# A Nanobody Interface on a Pseudomonas Phage Tail Protein

A helical tyrosine stood out on the surface of the target, a phage tail protein from Pseudomonas, because CDR1, CDR2 and the framework of the starting nanobody all converged on it. The structures described here were computed rather than measured, and every effect on binding is a prediction drawn from them.

The target sequence, possibly a single domain of the protein, was: MDVKALRVAAITLREKLEIYKRCDPDASILFLQLEGLLSRAEQGQITEMVEPRDIPGYKLFTETRLQSYKDLEAAYTDFYMELIEGRETEAYKMLAAKMAKG

The starting nanobody (VHH) was: QVQLQESGGGLVQPGGSLRLSCAASGFELEYFSMYWVRQAPEKGLEWVSVILPPIGITYYADSVKGRFTVSRDNAKNTLYLQMNSLKPEDAAQYYCAKEERLGRGRYKLVRGQGTQVTVSS

In silico complex, binder last:
Amino acid sequence: MDVKALRVAAITLREKLEIYKRCDPDASILFLQLEGLLSRAEQGQITEMVEPRDIPGYKLFTETRLQSYKDLEAAYTDFYMELIEGRETEAYKMLAAKMAKG
Amino acid sequence: QVQLQESGGGLVQPGGSLRLSCAASGFELEYFSMYWVRQAPEKGLEWVSVILPPIGITYYADSVKGRFTVSRDNAKNTLYLQMNSLKPEDAAQYYCAKEERLGRGRYKLVRGQGTQVTVSS
Repeated sequence: MDVKALRVAAITLREKLEIYKRCDPDASILFLQLEGLLSRAEQGQITEMVEPRDIPGYKLFTETRLQSYKDLEAAYTDFYMELIEGRETEAYKMLAAKMAKG
Repeated sequence: QVQLQESGGGLVQPGGSLRLSCAASGFELEYFSMYWVRQAPEKGLEWVSVILPPIGITYYADSVKGRFTVSRDNAKNTLYLQMNSLKPEDAAQYYCAKEERLGRGRYKLVRGQGTQVTVSS
């Protein structure tokens, strides 16, 4: 687990949720679903991979207009990817190197 | 057991289109990064595209941007690659792929047998 990267992703996602919850009640629901996991990530308490089934919020994106907020989607995806250790794979590292250059 | 099976390849003229399919079993593809890669003769594997979990954010190699679209149908557990405006340099064996965790910091790339795309006039 990259605890530092996970903390950064959690802080970023919380910032986006704080903005969107002011005008979209579904963002408030998403924030409530994620609050405990965000707090643990920000405090460095998550040191092992989290299984996909234990990460809430995905269905809310697919069932509401939240998927129209591209910055919120990106922040959630970054947080999810850190939780599952999905950025530690060789395939992702090759992709990330190409995305950084492009 | 994780299994991937590609299909939909064939012979097409330059400028033509093909849609590749990747049927997945043994896991739910929507919760993992899913990749398209390709290999032309005497070349290494080339990265084509990814769809990131769980929402489905997509990225493409510069050589295919604007021409190829990766998508998925989660109900059918199937990944797709729509290839438009095909060029001779796109001719390759195409694979879908998923990385599988063997242990902390240890991964392997799981892919199918691939499907051949041939572009010629």

Numbering ran sequentially along each chain and followed no antibody scheme. The tyrosine, target Y58, lay beside a largely hydrophobic face that included F61, Y76, Y80 and M81 and was covered by the binder's CDR2. CDR3 reached the acidic target residues E48 and E85, while binder Y35 and W47 rested on the target helix bearing A91. Each mutant was made from the incumbent, the best design at that point, and compared with it.

## The CDR3 edge and the central face

The first mutant carried R to Y at position 101, where the arginine had lain against target M49 and formed a salt bridge with E85. Versus the incumbent, it was predicted to be the weaker binder and was set aside. The tyrosine kept both target partners, now with a hydrogen bond to E85, but the pose shifted and binder W47 and V50 lost target L95. Either the missing charge pair or the shift could have been responsible.

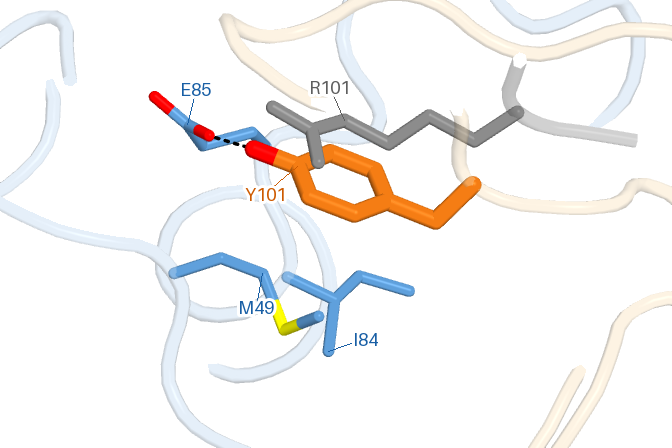
R to Y at position 101, with the old side chain in gray, the new one in orange, and target M49, I84 and E85 in blue. These views use one predicted model apiece and draw its polar contacts as dashes; the text follows the consensus of the predictions, so the two can differ.

S to L at position 33 was paired with E to D at position 99. The serine had only grazed target M81, while the glutamate had hydrogen-bonded to target T89 and the backbone of A91. Against the target, this mutant was predicted to perform better, and it became the incumbent. The leucine lay against target M81, A91 and Y92, and the aspartate bonded to the backbone of target E90 and A91. The leucine plausibly filled a hydrophobic gap while the shorter carboxylate suited the free amides at the start of a helix, although their contributions could not be separated.

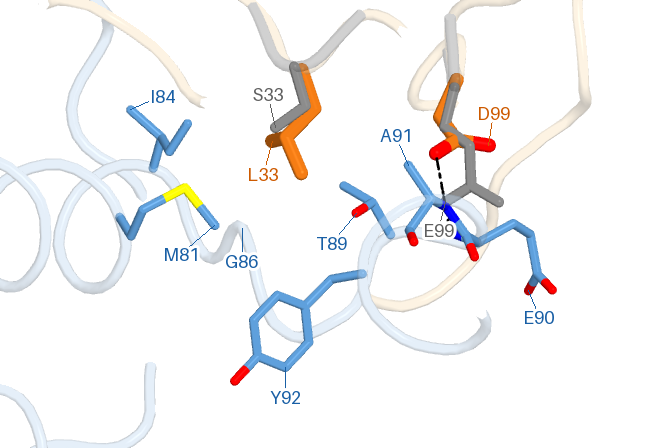
S to L at position 33 and E to D at position 99, with target M81, T89, E90, A91 and Y92.

In CDR2, P to W at position 54 accompanied I to F at position 55. The proline had touched target Y58, Y76 and Y80, and the isoleucine target F61, E73 and Y76. Predicted affinity was compromised, and neither replacement was kept. The tryptophan hydrogen-bonded to target Y80 but left Y76. Both new rings met target Y58, which lost its contacts with binder E30 and Y31, suggesting that the added bulk displaced CDR1.

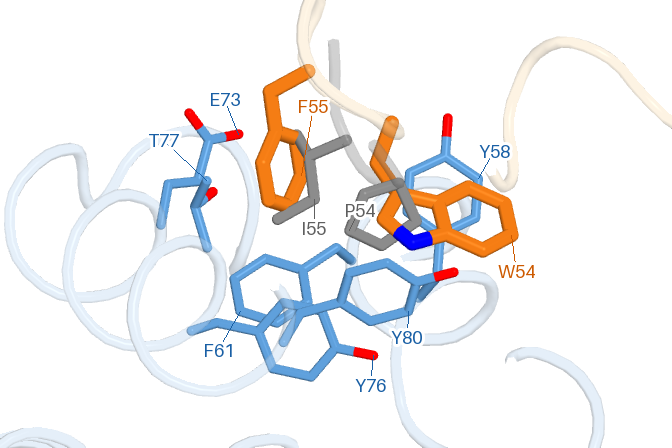
P to W at position 54 and I to F at position 55, with target Y58, F61, E73, Y76 and Y80.

The next mutant combined F to M at position 32 with L to F at position 33. The original phenylalanine had rested on target P52, and the leucine on target M81, A91 and Y92. The models made it the weaker binder, so the incumbent stood. The methionine scarcely reached target P52, and the new phenylalanine exchanged target Y92 for T89. Looser packing at position 32 or an ill-fitting ring at position 33 could each have accounted for the loss.

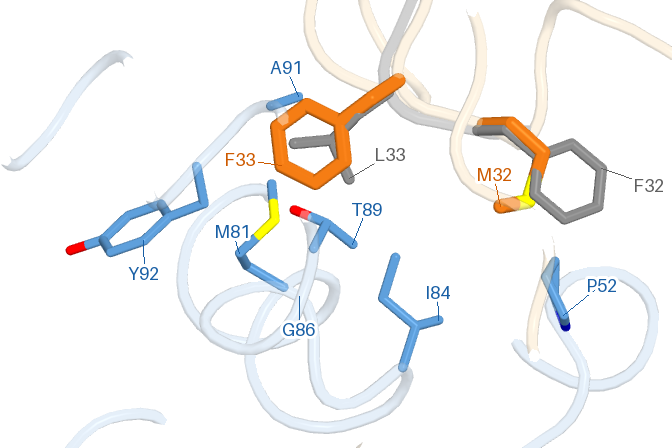
F to M at position 32 and L to F at position 33, with target P52, M81, T89, A91 and Y92.

R to G at position 104 replaced a CDR3 arginine that had formed a salt bridge with target E48. The mutant was expected to perform worse than the incumbent and was dropped. Glycine made no lasting contact with the target. The cost probably came from the lost charge pair, perhaps with added loop flexibility.

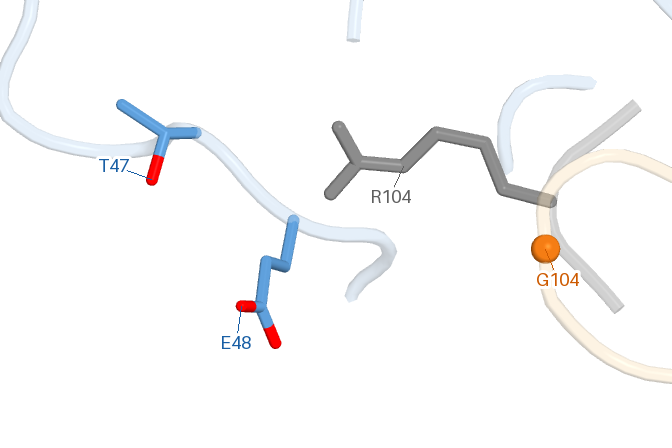
R to G at position 104, with target T47 and E48.

## The tyrosines of CDR1 and CDR2

Y to H at position 31 altered a residue that had lain against target P52 and Y58 while its backbone bonded to target Y80. Computed affinity was reduced, and the tyrosine stayed. Histidine still touched target P52 and Y58, but the backbone bond disappeared. Its smaller, more polar ring may have seated CDR1 less well on this surface.

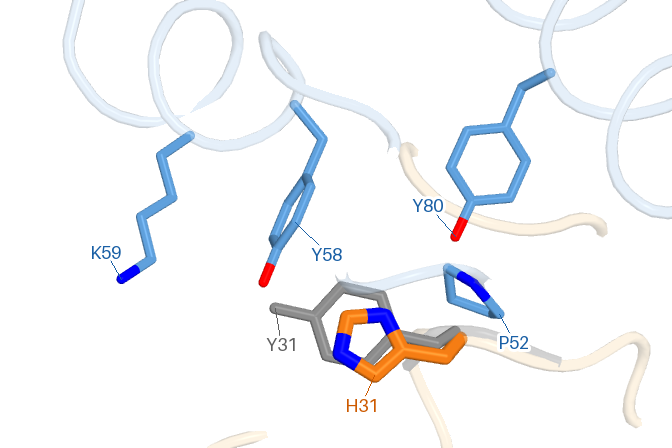
Y to H at position 31, with target P52, Y58 and Y80.

Y to G at position 35 came with P to Y at position 53. The tyrosine had covered target A91 and M94, and the proline target Y80 and M81. Versus the incumbent, this was predicted to be a far weaker binder, and it was discarded. Glycine offered no stable contact, the new tyrosine traded target M81 for I84, and CDR1 lost contacts with target P52, Y58 and Y80. Removing a ring in one place while inserting one in another probably disturbed the fit of both loops.

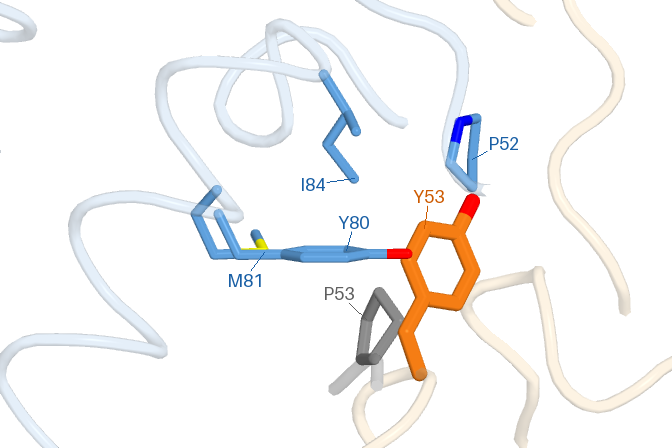
P to Y at position 53, with target P52, Y80, M81 and I84.

Y to R at position 59 changed a CDR2 residue that had leaned on target L95. In the models it performed far worse than the incumbent, which was retained. Arginine still reached target L95, but binder V50 lost that residue and binder E30 lost target Y58. A flexible, charged chain was probably a poor substitute for a ring beside leucine, although the local contacts hardly explained so large an effect.

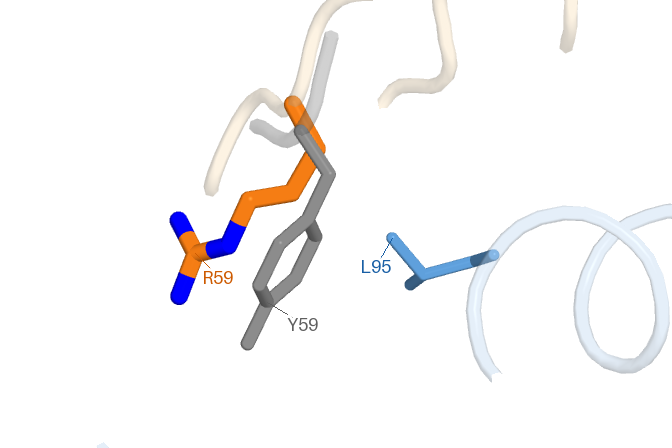
Y to R at position 59, with target L95.

Y to F at position 31 removed the hydroxyl from the ring that lay on target P52 and Y58. Predicted affinity was essentially unaltered, and the incumbent kept its tyrosine. Phenylalanine preserved that packing and the backbone bond to target Y80. Set beside the histidine mutant, this suggested that the six-membered hydrophobic ring mattered and the hydroxyl added little.

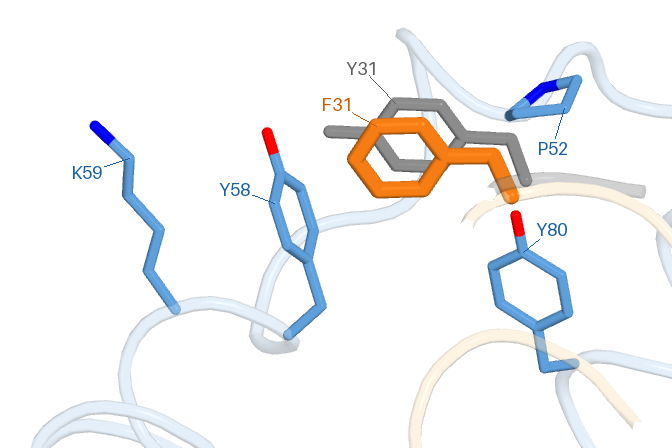
Y to F at position 31, with target P52, Y58 and Y80.

## The CDR2 loop and the surrounding contacts

I to L at position 55 was combined with R to Y at position 101. The isoleucine had touched target F61, E73 and Y76, and the arginine target M49 and E85. The mutant was predicted to be the stronger binder and became the incumbent. Leucine kept the isoleucine's partners, added target Y58 and made a backbone hydrogen bond to target Q67. The tyrosine lay on target M49 and bonded to E85, while binder Y107 gained a bond to the backbone of target I84 and binder L109 met target E90. Since the tyrosine alone had been unfavorable, a better fit of the differently branched leucine was a plausible cause. That earlier test had used another background, however, so neither replacement could be given sole credit.

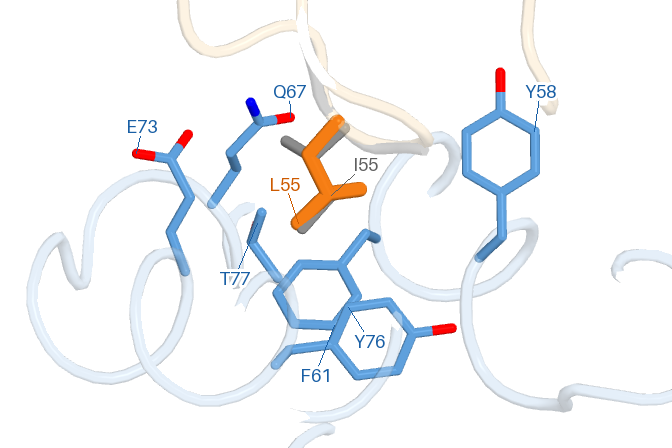
I to L at position 55, with target Y58, F61, Q67, E73 and Y76.

L to G at position 55 was then paired with G to N at position 105. The leucine had sat among target Y58, F61, E73 and Y76, and the backbone of the CDR3 glycine had bonded to target E85. Modelled performance fell below the incumbent's, and the pair was rejected. The new glycine merely brushed target Q67, while the asparagine touched target E85 and bonded to the backbone of target M1. These polar contacts apparently did not make up for the lost hydrophobic packing, though the asparagine may have had its own cost.

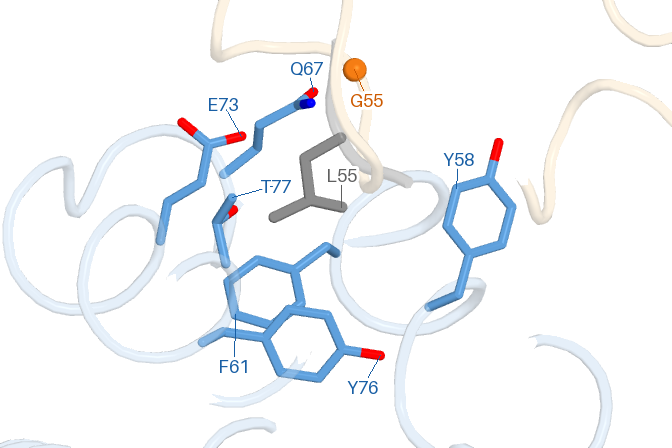
L to G at position 55, with target Y58, F61, Q67, E73 and Y76.

In CDR1, L to I at position 29 accompanied L to A at position 33. The former leucine had made no consistent target contact, whereas the latter had touched target M81 and A91. Predicted affinity was severely compromised, and both leucines stayed. Neither new residue engaged the target steadily, and binder D99 lost its bond to the backbone of target A91. A reopened gap at position 33 was the likelier cause, but an effect of position 29 on loop shape could not be excluded.

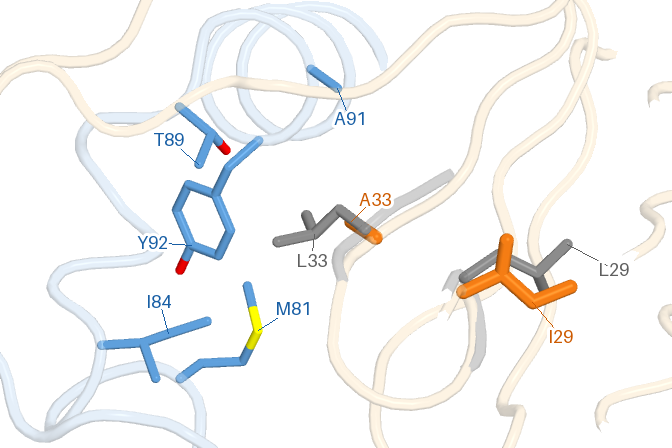
L to I at position 29 and L to A at position 33, with target M81, I84, T89, A91 and Y92.

Another mutant joined L to E at position 55 with D to N at position 99. The leucine had occupied the patch around target F61, and the aspartate had bonded to the backbone of target E90 and A91. It was predicted to bind far more weakly than the incumbent and was not kept. No reliable model of the complex emerged, so its contacts were unknown. On chemical grounds alone, an acid near target E73 and a lost charge at the helix start could both have been unfavorable.

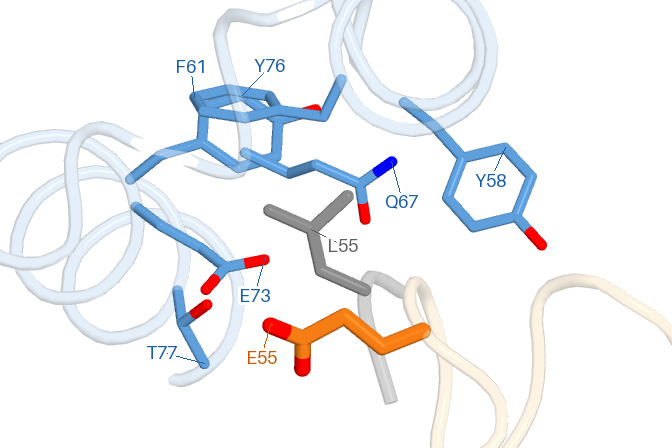
L to E at position 55, with target Y58, F61, E73 and Y76.

P to V at position 54 replaced the proline lying against target Y58, Y76 and Y80. The mutant was computed to perform far worse, leaving the incumbent in place. Valine touched the same residues, but binder L55 lost target Y58 and F61, and binder L52 lost target T77. Proline restricts the backbone and probably held its neighbours in position, a reading also consistent with the earlier tryptophan mutant.

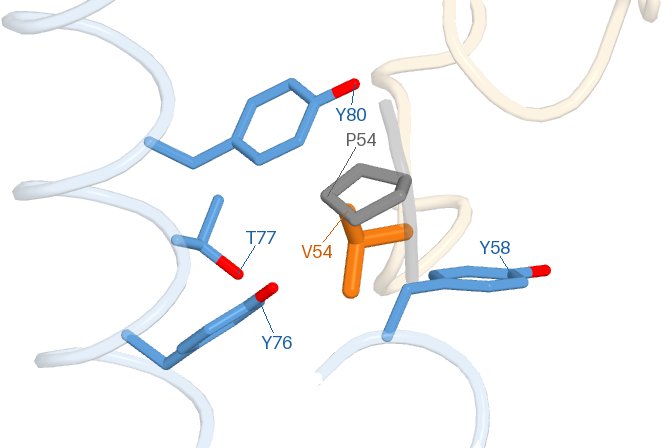
P to V at position 54, with target Y58, Y76, T77 and Y80.

P to G at position 53 changed the adjacent proline, which had rested on target Y80 and M81. Expected affinity fell sharply, and the proline was retained. Glycine had no persistent contact, and binder P54 came away from target Y76. As in the mutant with tyrosine here, the loop seemed to need both the compact ring and its rigidity.

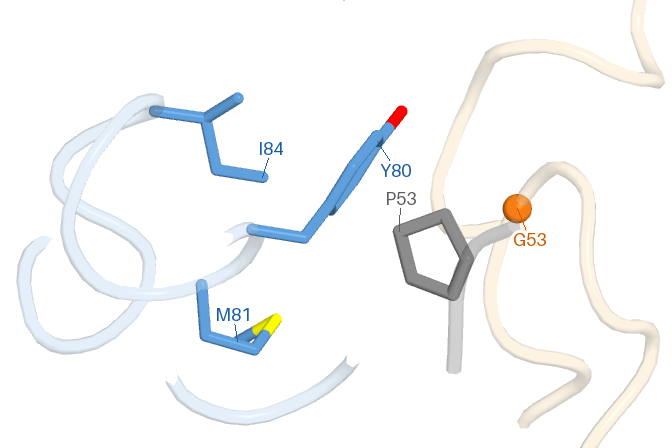
P to G at position 53, with target Y80, M81 and I84.

I to Y at position 57 enlarged a side chain that had touched target E73 and T77. Versus the incumbent, the mutant was predicted to be much the weaker binder and was set aside. Tyrosine kept both partners and added a hydrogen bond to target E73. However, binder L52 lost target T77, and binder L55 lost target Y76 and its bond to Q67. The ring probably pushed its neighbours off the surface, at a cost greater than the new bond repaid.

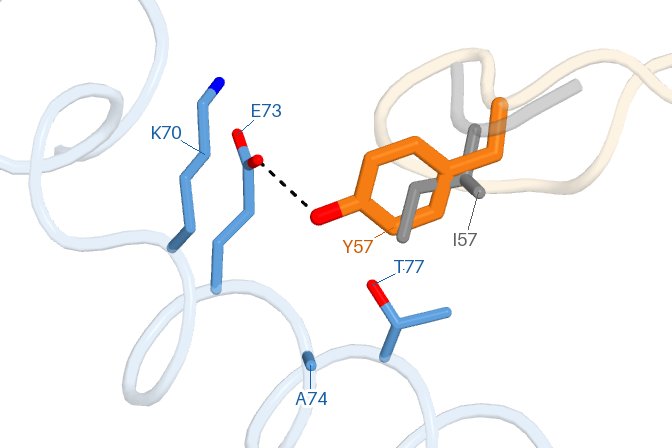
I to Y at position 57, with target K70, E73, A74 and T77.

## The surface around target E90 and A91

L to S at position 109 altered a CDR3 residue lying against target E90. This mutant was predicted to perform better than the incumbent and succeeded it. Serine still touched target E90, and framework residue N74 regained a hydrogen bond to target Y58. A small polar group may have suited the glutamate's surroundings better than leucine, but the local contacts gave no clear explanation.

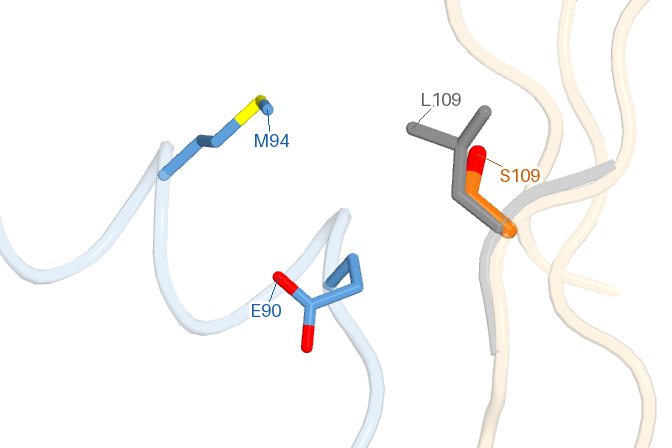
L to S at position 109, with target E90 and M94.

D to N at position 99, now made alone, neutralized the aspartate that had touched target T89 and E90 and bonded to the backbone of E90 and A91. Predicted affinity was greatly compromised, and the aspartate stayed. Asparagine retained only target T89 and lost the backbone bonds. Because the two side chains are nearly the same size, the result pointed to the carboxylate, which can accept hydrogen bonds at both oxygens and complement the partial positive charge at the start of a helix.

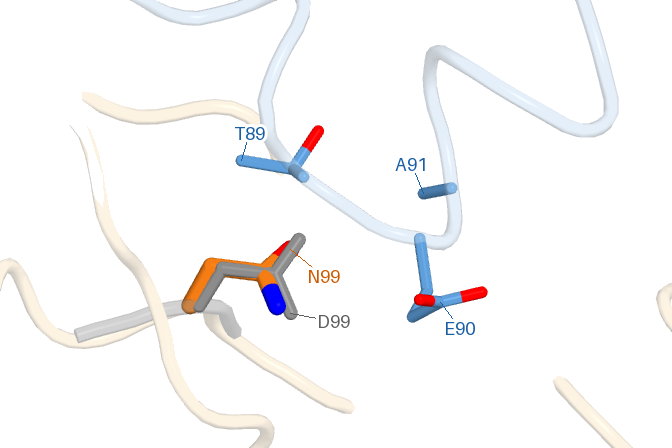
D to N at position 99, with target T89, E90 and A91.

L to A at position 33 was combined with P to I at position 53. The leucine had touched target M81 and A91, and the proline target Y80 and M81. The models made this a far weaker binder than the incumbent, and it was discarded. Alanine only skimmed target A91, and isoleucine kept only target Y80. Uncovering target M81 from both positions was a likely cause, although the two effects were not separable.

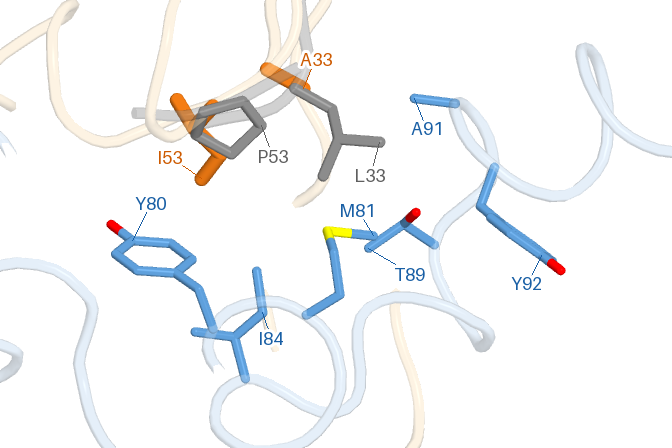
L to A at position 33 and P to I at position 53, with target Y80, M81, I84 and A91.

## The interface as a whole

The best design carried S to L at position 33, I to L at position 55, E to D at position 99, R to Y at position 101 and L to S at position 109. It was predicted to bind far better than the starting nanobody, and its interface was modelled with confidence.

Its sequence was: QVQLQESGGGLVQPGGSLRLSCAASGFELEYFLMYWVRQAPEKGLEWVSVILPPLGITYYADSVKGRFTVSRDNAKNTLYLQMNSLKPEDAAQYYCAKDEYLGRGRYKSVRGQGTQVTVSS

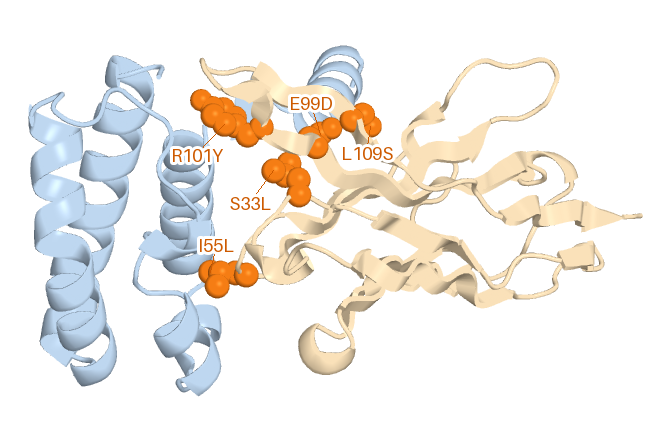
The whole final complex, with the target in pale blue, the binder in pale orange and the side chains that differ from the start as orange spheres.

On the target's central face, the predictions favored a rigid, compact and hydrophobic CDR2, with prolines at binder positions 53 and 54, leucine at 55 and isoleucine at 57. In CDR1 they favored tyrosine or phenylalanine at position 31, against target P52 and Y58, and leucine at position 33, between target M81 and A91. The rings of binder F32, Y35 and Y59 were best left in place. The evidence for positions 32, 33, 35 and 55 came only from paired replacements and was correspondingly less certain.

At the polar edge, the predictions favored aspartate at binder position 99 for the backbone of target E90 and A91, arginine at 104, and a small polar serine at 109. Tyrosine at binder position 101 was carried forward only in combination. The changes to avoid were bulky rings or glycines in the stretch of CDR2 from 53 to 57, loss of either proline, a charged residue in place of binder Y59, and neutralization of binder D99. A new hydrogen bond was no sign of a predicted gain when neighbouring residues lost their packing.